Client: The target is the Activator of Hsp90 ATPase homologue 1/2-like C-terminal domain-containing protein from Alphaproteobacteria: MTDTTIRKSVFLAAPKSRVWEFLSKAELLGKWFHPAQHDLVQGEDYVLTSQKDGDRMCWGTVEKADPTDYMKWSFTVGPLNGAMTTVEWFLEDTAGGTRLSLAHSGLPEGSDGYGLVMALDKGWHGFLANLHDMD

The starting nanobody is: DVQLVESGGGLVQAGGSLRLSCAASGFTIYDYQMYWGRQAPGKGREWVSDILKGSDETYYASSVKGRFTISRDNAKNTLYLQMNNLKPEDTALYYCVKRTWTLPLEYTTVWGQGTQVTVSS

A model of the two together, with the target as the first chain:
């Protein structure tokens, strides 16, 4: 684990199987985050694009997918210029739904990377709020 | 000041090839993320391919991977798109885009006017 990790959790009033679809199905991922060109499948590369102009926003590989439990992405964005980070998703059953947790690690350290880490933290907060507001 | 001028489009039969050029002025192409986008009639804009700033690392939309190749010539300040094995669904206005990231995670874009590619069956 690197020294800098963004961690988020959100409670969703849906079973893990439904929450998994919102992480893995291209159409559903696009409803709260960014559209994908195809469903996210273990071992395959993925590209997430902008709904407004079709631009490439985020990309990487689905490194691990344990349906309804866990997904791991290698993950980068334009300002990282190809340097890969790690995004991990954890799904846990709760009374009345699912706790979805995010750990985004491998982020740039030191003063040169600080602004990007803060921007990514704000971005994750906003996107997870969108997901929560969808029910 | 900043200009992007695309050329090389035209009418081609399915299976054919075209090479698009984007002549850039007002900035050094190597220092920016550059990409090709396209817009088919009645459809939204679609990202096709990009090349990372300061690097030869390239990426492709799944619909064109293995058929299209992006490159740049820094001496001529020109971006290229080699399109092989063209299909009717590749018919679109192709435009080149300069993307400038304004940290954190915000960006501005400059678009060229585009060059039309029409692929007949």
């Amino acid at each position: 684990m690197t020294d800098t990790t963004i961690r988020k959790s959100v409670f969703l009033a849906a079973p893990k199987s439904r929450v998994w679809e919102f992480l893995s199905k291209a159409e559903l991922l696009g409803k709260w985050f960014h559209p994908a060109q195809h469903d996210l499948v273990q071992g395959e590369d993925y590209v997430l694009t902008s709904q407004k102009d079709g631009d490439r926003m985020c990309w990487g590989t689905v490194e691990k997918a344990d349906p309804t439990d866990y997904m791991k992405w290698s993950f980068t964005v334009g300002p990282l210029n190809g340097a890969m980070t790690t995004v991990e998703w954890f799904l846990e059953d709760t009374a009345g739904g699912t706790r979805l947790s995010l750990a985004h690690s491998g982020l740039p350290e030191g003063s040169d990377g600080y602004g990007l880490v803060m921007a990514l933290d704000k971005g994750w907060h906003g996107f997870l709020a969108n997901l929560h507001d969808m029910d | 000041d900043v200009q992007l001028v695309e050329s090389g489009g035209g009418l081609v039969q399915a299976g054919g090839s075209l090479r698009l050029s984007c002549a850039a002025s007002g900035f050094t192409i190597y220092d920016y993320q550059m990409y090709w986008g396209r817009q088919a009639p009645g459809k939204g804009r679609e990202w096709v391919s990009d090349i990372l700033k300061g690097s030869d690392e390239t990426y492709y939309a799944s619909s064109v991977k293995g058929r299209f190749t992006i490159s740049r010539d820094n001496a001529k300040n020109t971006l290229y798109l080699q399109m092989n094995n063209l299909k009717p669904e590749d018919t679109a206005l192709y435009y080149c885009v300069k993307r400038t990231w304004t940290l954190p995670l915000e960006y501005t874009t400059v678009w060229g006017q585009g060059t039309q590619v029409t692929v007949s069956s």

Consultant: All structures here, and all verdicts on whether a change strengthens, weakens or preserves binding, are computed rather than measured.

Client: Numbering each chain sequentially, what does the nanobody's Glu57→Gln/Tyr59→Met/Pro104→Gly do in the first round?

Consultant: The calculation favors it, and it becomes the reference, the design to build on. In CDR2, Met59 lies against the target's Arg56 and Trp59 as tyrosine did, minus the hydrogen bond to Trp59. Position 57 loses a faint touch on target Gly82, and in CDR3, Gly104 only grazes target Gly115 and Ala119, where proline rested on Ala119. These contacts don't explain the gain, and no single substitution can be credited.

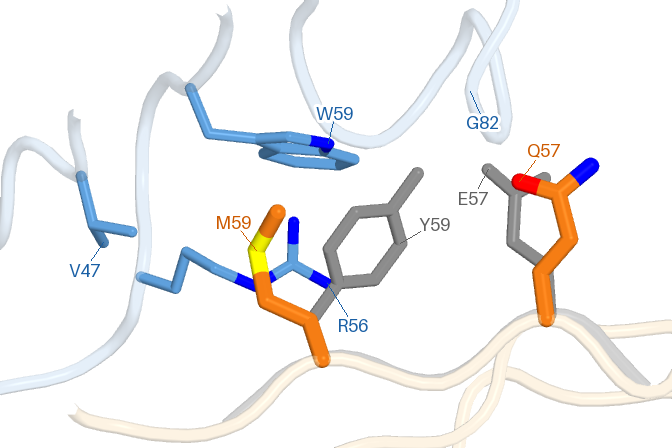
Tyr59→Met and Glu57→Gln near target Val47, Arg56, Trp59 and Gly82, with old side chains gray, new ones orange and target residues blue. The close-ups each come from a single predicted structure, whose polar contacts are dashed; only those that persist from model to model count as bonds in the text.

Client: What about Leu52→Ile in CDR2?

Consultant: By the model, it is far less likely to bind. Leu52 sits against the target's Trp59 and Asn81, whereas the isoleucine variant has no reliable predicted placement. Branching closer to the backbone may fit this spot poorly.

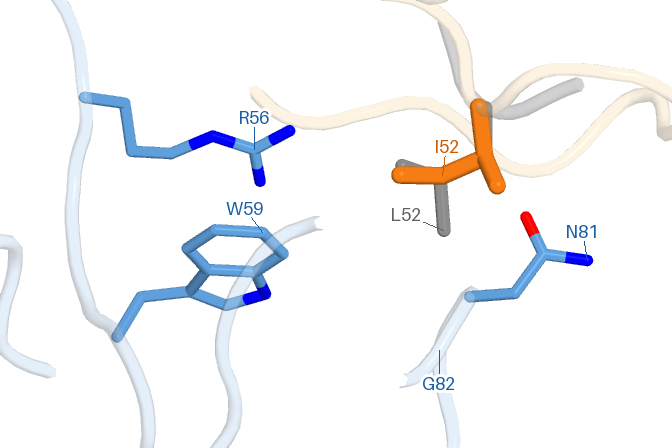
Leu52→Ile beside target Arg56, Trp59, Asn81 and Gly82.

Client: And Asp50→Trp, in the same loop?

Consultant: That is strongly disfavored by the calculation. Asp50 forms a salt bridge with the target's Arg56, and with tryptophan no convincing complex emerges. Lost charge and added bulk probably both contribute.

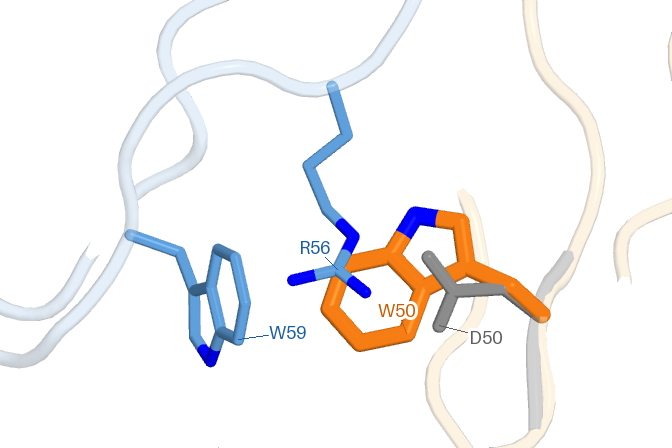
Asp50→Trp laid onto the reference pose, with target Arg56 and Trp59.

Client: How does Asp50→Asn fare?

Consultant: The model rates it less likely to bind. Asparagine hydrogen-bonds to target Arg56 in place of the salt bridge, and the nanobody's framework Trp47 loses contact with target Val47. Since asparagine is nearly the size of aspartate, the charge itself seems to matter.

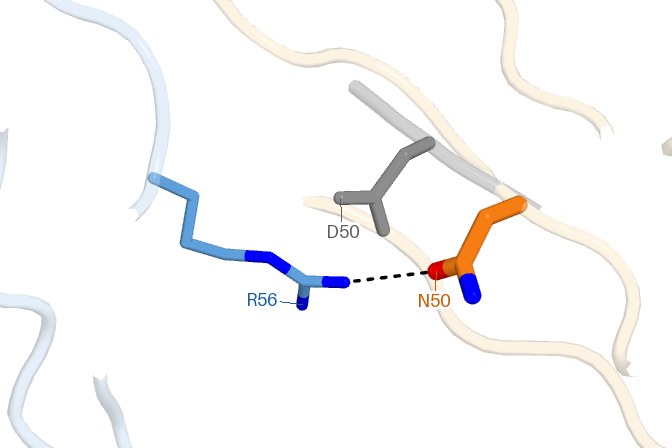
Asp50→Asn beside target Arg56.

Client: What happens with Lys53→Pro, also in CDR2?

Consultant: Predicted binding becomes much less likely. Lys53 leans on target Asn81 and hydrogen-bonds to it through the backbone, while the variant cannot be placed with confidence. Proline lacks a backbone amide hydrogen and restricts the loop's shape, and either could disrupt that contact.

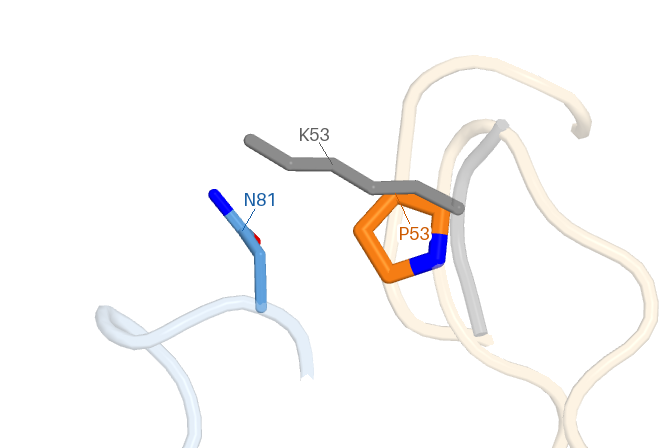
Lys53→Pro beside target Asn81.

Client: And Asp50→Gly/Leu52→Tyr/Tyr107→Thr together?

Consultant: The calculation heavily disfavors the set and finds no dependable pose. It removes the charge that pairs with target Arg56, replaces the leucine against target Trp59 and Asn81, and drops a CDR3 tyrosine that hydrogen-bonds to target Asp53 and touches Met57. Their separate effects can't be untangled.

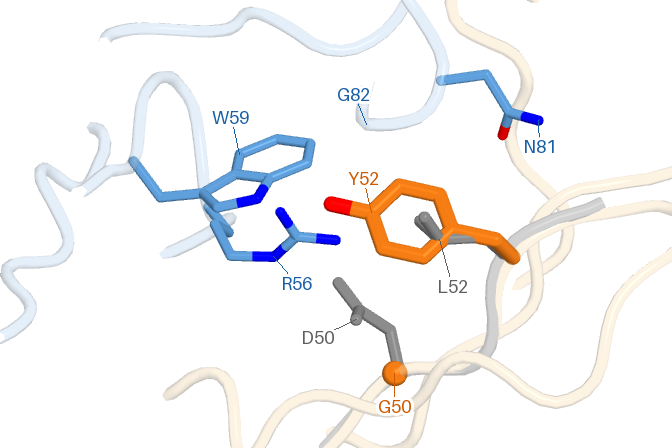
Leu52→Tyr and Asp50→Gly laid onto the reference pose, with target Arg56, Trp59, Asn81 and Gly82.

Client: What does Leu52→Phe do alone?

Consultant: It is less likely to bind, by the model. The ring keeps target Asn81 and reaches Gly82, but gives up Trp59. The nanobody's Met59 also leaves target Arg56, although its Arg45 gains a hydrogen bond to the backbone of target Asp53. Taken with isoleucine, this suggests the site needs leucine's shape as well as its hydrophobicity.

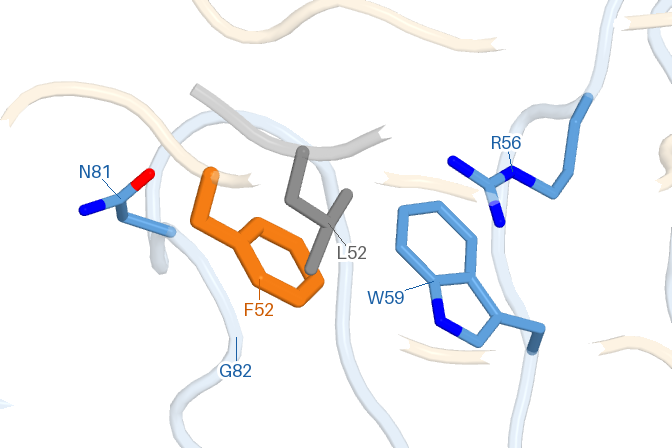
Leu52→Phe beside target Arg56, Trp59, Asn81 and Gly82.

Client: How about Gln33→Glu in CDR1?

Consultant: This is favored by the calculation and becomes the reference. Glutamine only brushes target Arg56, whereas the similarly sized glutamate forms a salt bridge with it, joining the nanobody's Asp50. That apparently outweighs some costs: the nanobody's Tyr35 and Arg99 stop packing against target Asp55, and Arg99 loses its salt bridge there and sits near the like-charged Arg56.

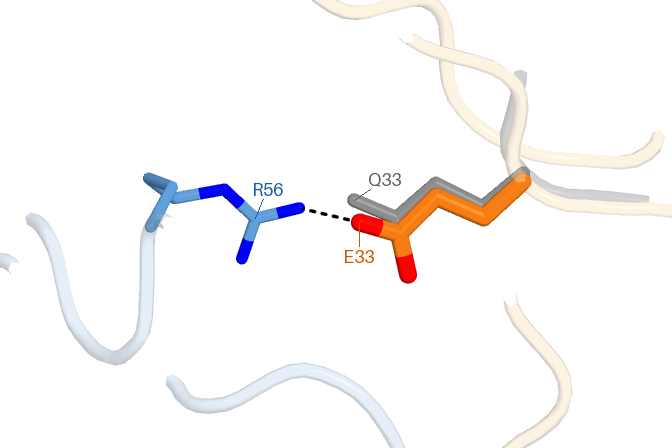
Gln33→Glu beside target Arg56.

Client: And Tyr107→Lys in CDR3?

Consultant: The model finds it more likely to bind, so it is carried into the reference. Tyrosine, by now hydrogen-bonded to target Asp55 and resting on Met57, gives way to a lysine that forms salt bridges with both Asp53 and Asp55. A positive charge plausibly suits this acidic loop. The nanobody's Tyr35 regains its packing on Asp55, and its Arg99 regains that salt bridge while losing a hydrogen bond to target Arg56's backbone.

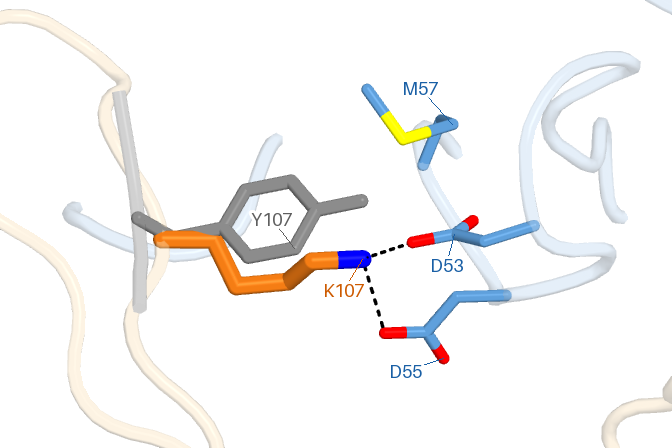
Tyr107→Lys beside target Asp53, Asp55 and Met57.

Client: What comes of Glu33→Asp?

Consultant: It is disfavored by the calculation. The salt bridge to target Arg56 disappears, probably because aspartate is one carbon too short. Elsewhere in the nanobody, Tyr35 loses its hydrogen bond to target Asp55, Asp50 ends up near that same negative charge, and Leu52 leaves target Trp59 and Asn81.

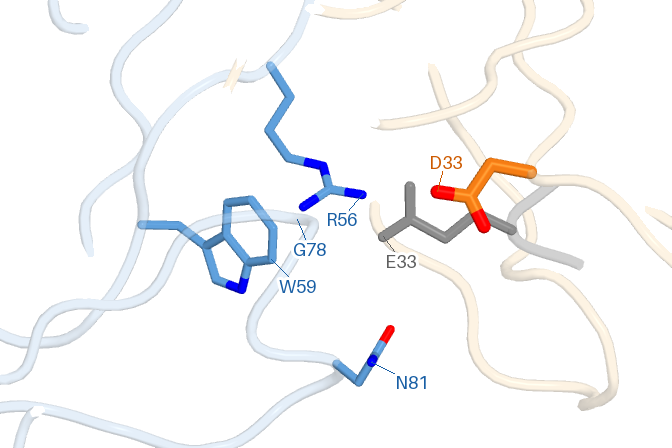
Glu33→Asp with target Arg56, Trp59, Gly78 and Asn81.

Client: What about Tyr35→Phe in CDR1?

Consultant: Predicted binding is essentially unchanged, and the reference keeps tyrosine. Phenylalanine still lies against target Asp55 without the hydrogen bond, so the hydroxyl appears to add little.

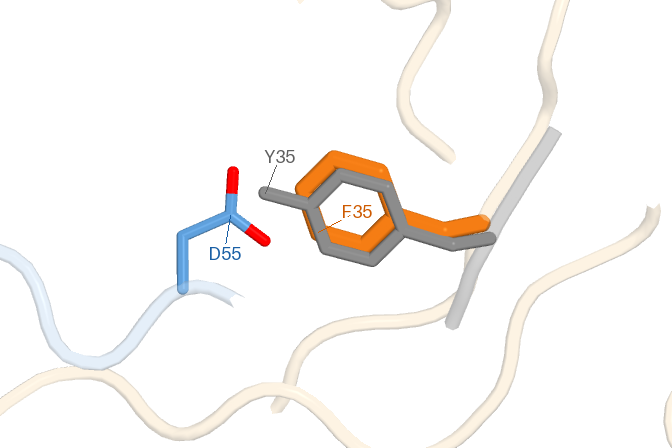
Tyr35→Phe beside target Asp55.

Client: And Arg99→Glu in CDR3?

Consultant: Binding is far less likely, by the model. Arg99 pairs with target Asp55 despite lying near Arg56, and the variant has no trustworthy pose. An acid might seem to suit Arg56, but it would presumably turn attraction to Asp55 into repulsion.

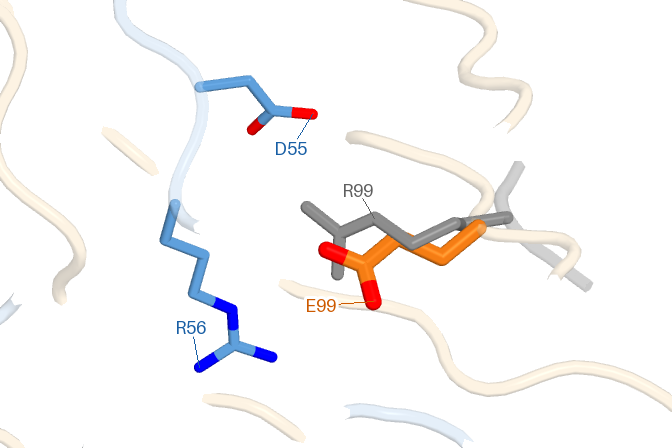
Arg99→Glu beside target Asp55 and Arg56.

Client: How does the round with Ile29→Leu/Lys53→Pro/Met59→Tyr go?

Consultant: The calculation strongly disfavors it and cannot settle on a complex. Ile29 in CDR1 has no lasting target contact, and Met59, against target Arg56 and Trp59, returns to its starting residue. Proline, replacing the lysine at target Asn81, is the likeliest cause because it was so damaging alone.

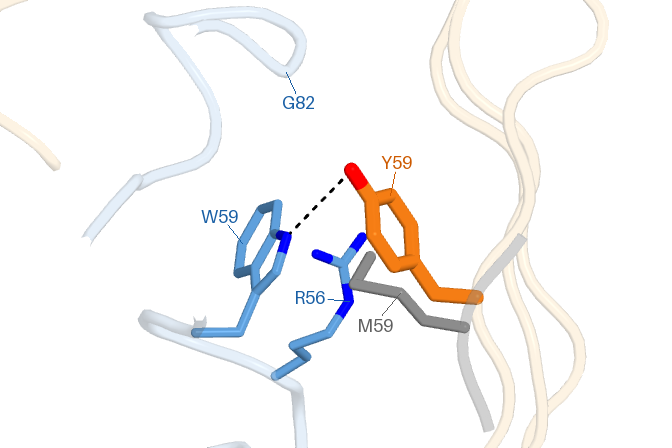
Met59→Tyr beside target Arg56, Trp59 and Gly82.

Client: And Asp50→Tyr/Leu103→Ile/Gly104→Glu?

Consultant: That combination is much less likely to bind in the model, which offers no credible placement. In the reference, Asp50 pairs with target Arg56, CDR3's Leu103 shares a backbone hydrogen bond with target Leu116, and Gly104 skims the target helix at Gly115 and Ala119. Losing Asp50 fits the earlier setbacks, though the CDR3 substitutions may contribute.

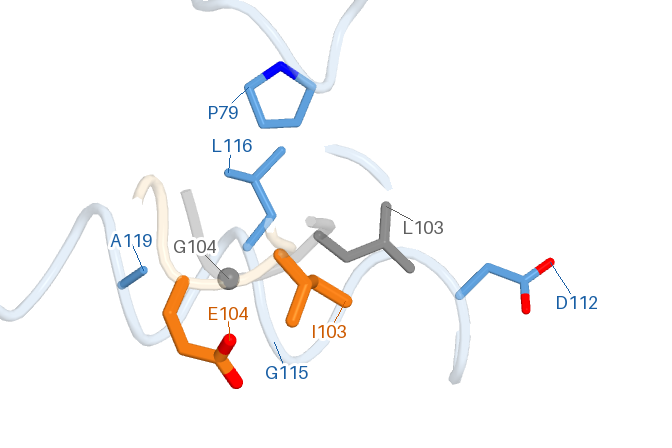
Leu103→Ile and Gly104→Glu with target Pro79, Asp112, Gly115, Leu116 and Ala119.

Client: What does Arg99→Tyr give?

Consultant: It is sharply disfavored by the calculation, with no clear binding arrangement. Tyrosine cannot form arginine's salt bridge to target Asp55. Since neutral and acidic replacements both fare badly, the positive charge probably matters.

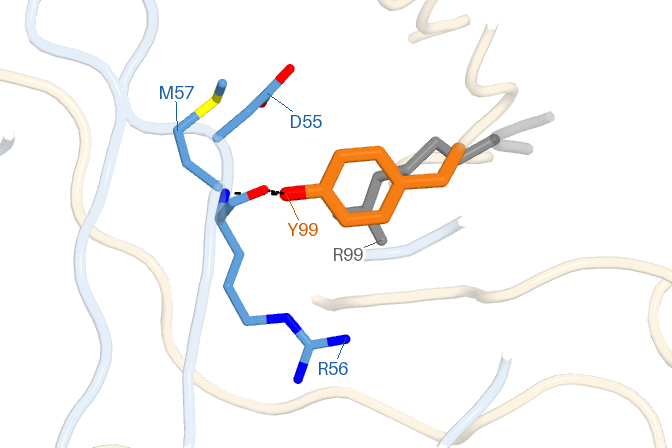
Arg99→Tyr beside target Asp55, Arg56 and Met57.

Client: How about Asp50→Ser/Leu52→Lys/Lys107→Arg?

Consultant: The model makes this far less likely to bind and leaves its pose uncertain. Serine removes a charged partner of target Arg56, and lysine puts a charge where leucine meets target Trp59 and Asn81. Arginine keeps the charge that pairs with target Asp53 and Asp55, but can't be judged separately.

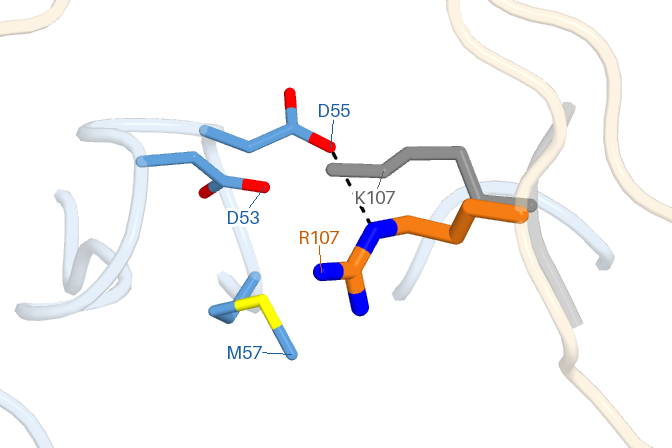
Lys107→Arg beside target Asp53, Asp55 and Met57.

Client: And Tyr35→Trp?

Consultant: The calculation disfavors it by a wide margin. Tryptophan still touches target Asp55 but loses the hydrogen bond, and the nanobody's Leu52 parts from target Trp59 and Asn81. Phenylalanine does without that bond at no clear cost, so bulk is the more plausible problem.

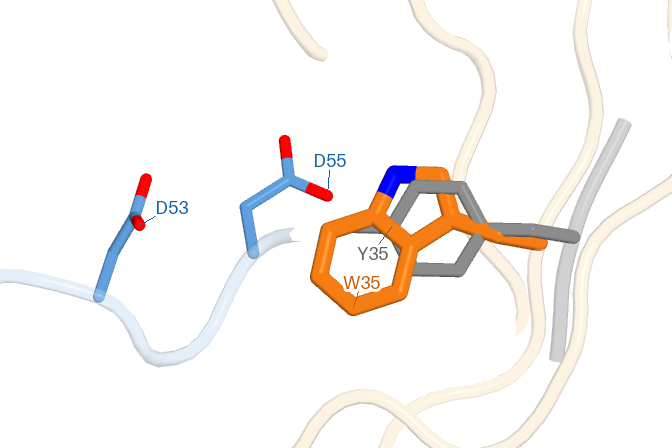
Tyr35→Trp beside target Asp53 and Asp55.

Client: Which design is best overall?

Consultant: The one carrying Gln33→Glu/Glu57→Gln/Tyr59→Met/Pro104→Gly/Tyr107→Lys. By the model, it is far more likely to bind than the starting nanobody, and its interface is confidently predicted. Its sequence is: DVQLVESGGGLVQAGGSLRLSCAASGFTIYDYEMYWGRQAPGKGREWVSDILKGSDQTMYASSVKGRFTISRDNAKNTLYLQMNNLKPEDTALYYCVKRTWTLGLEKTTVWGQGTQVTVSS

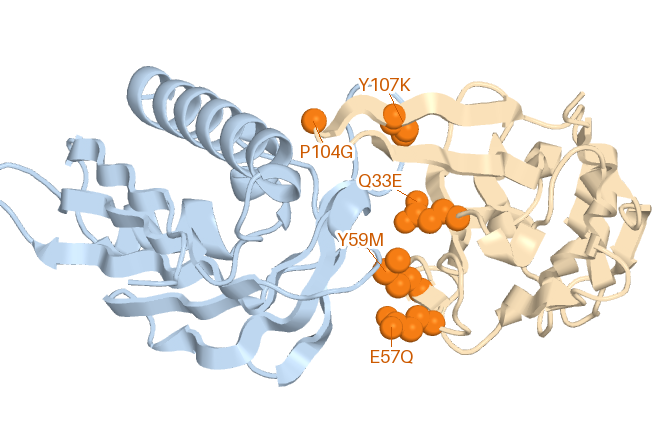
The whole final complex, with the target pale blue, the nanobody pale orange and side chains that differ from the start as orange spheres.

Client: So what does this target want from a binder?

Consultant: The predictions favor matching the charges on the target loop holding Asp53, Asp55 and Arg56. On the nanobody, that means the long acid Glu33 and the short acid Asp50 facing the arginine, with Lys107 bridging both aspartates and Arg99 pairing with Asp55.

Around those charges, they favor closely fitted packing: tyrosine or phenylalanine at nanobody position 35, and leucine at 52 against target Trp59 and Asn81, with Lys53 and Met59 alongside. The best design also keeps framework Trp47 against the charged loop, Trp101 on target Gly78 and Pro79, and Leu105 in the target's hydrophobic patch of Val77, Pro79, Leu116, Ala119 and Leu120, though no round tests those three nanobody positions.

The predictions argue against removing the charge at nanobody position 50 or 99, shortening the acid at 33, or placing tryptophan at 35, isoleucine or phenylalanine at 52, or proline at 53.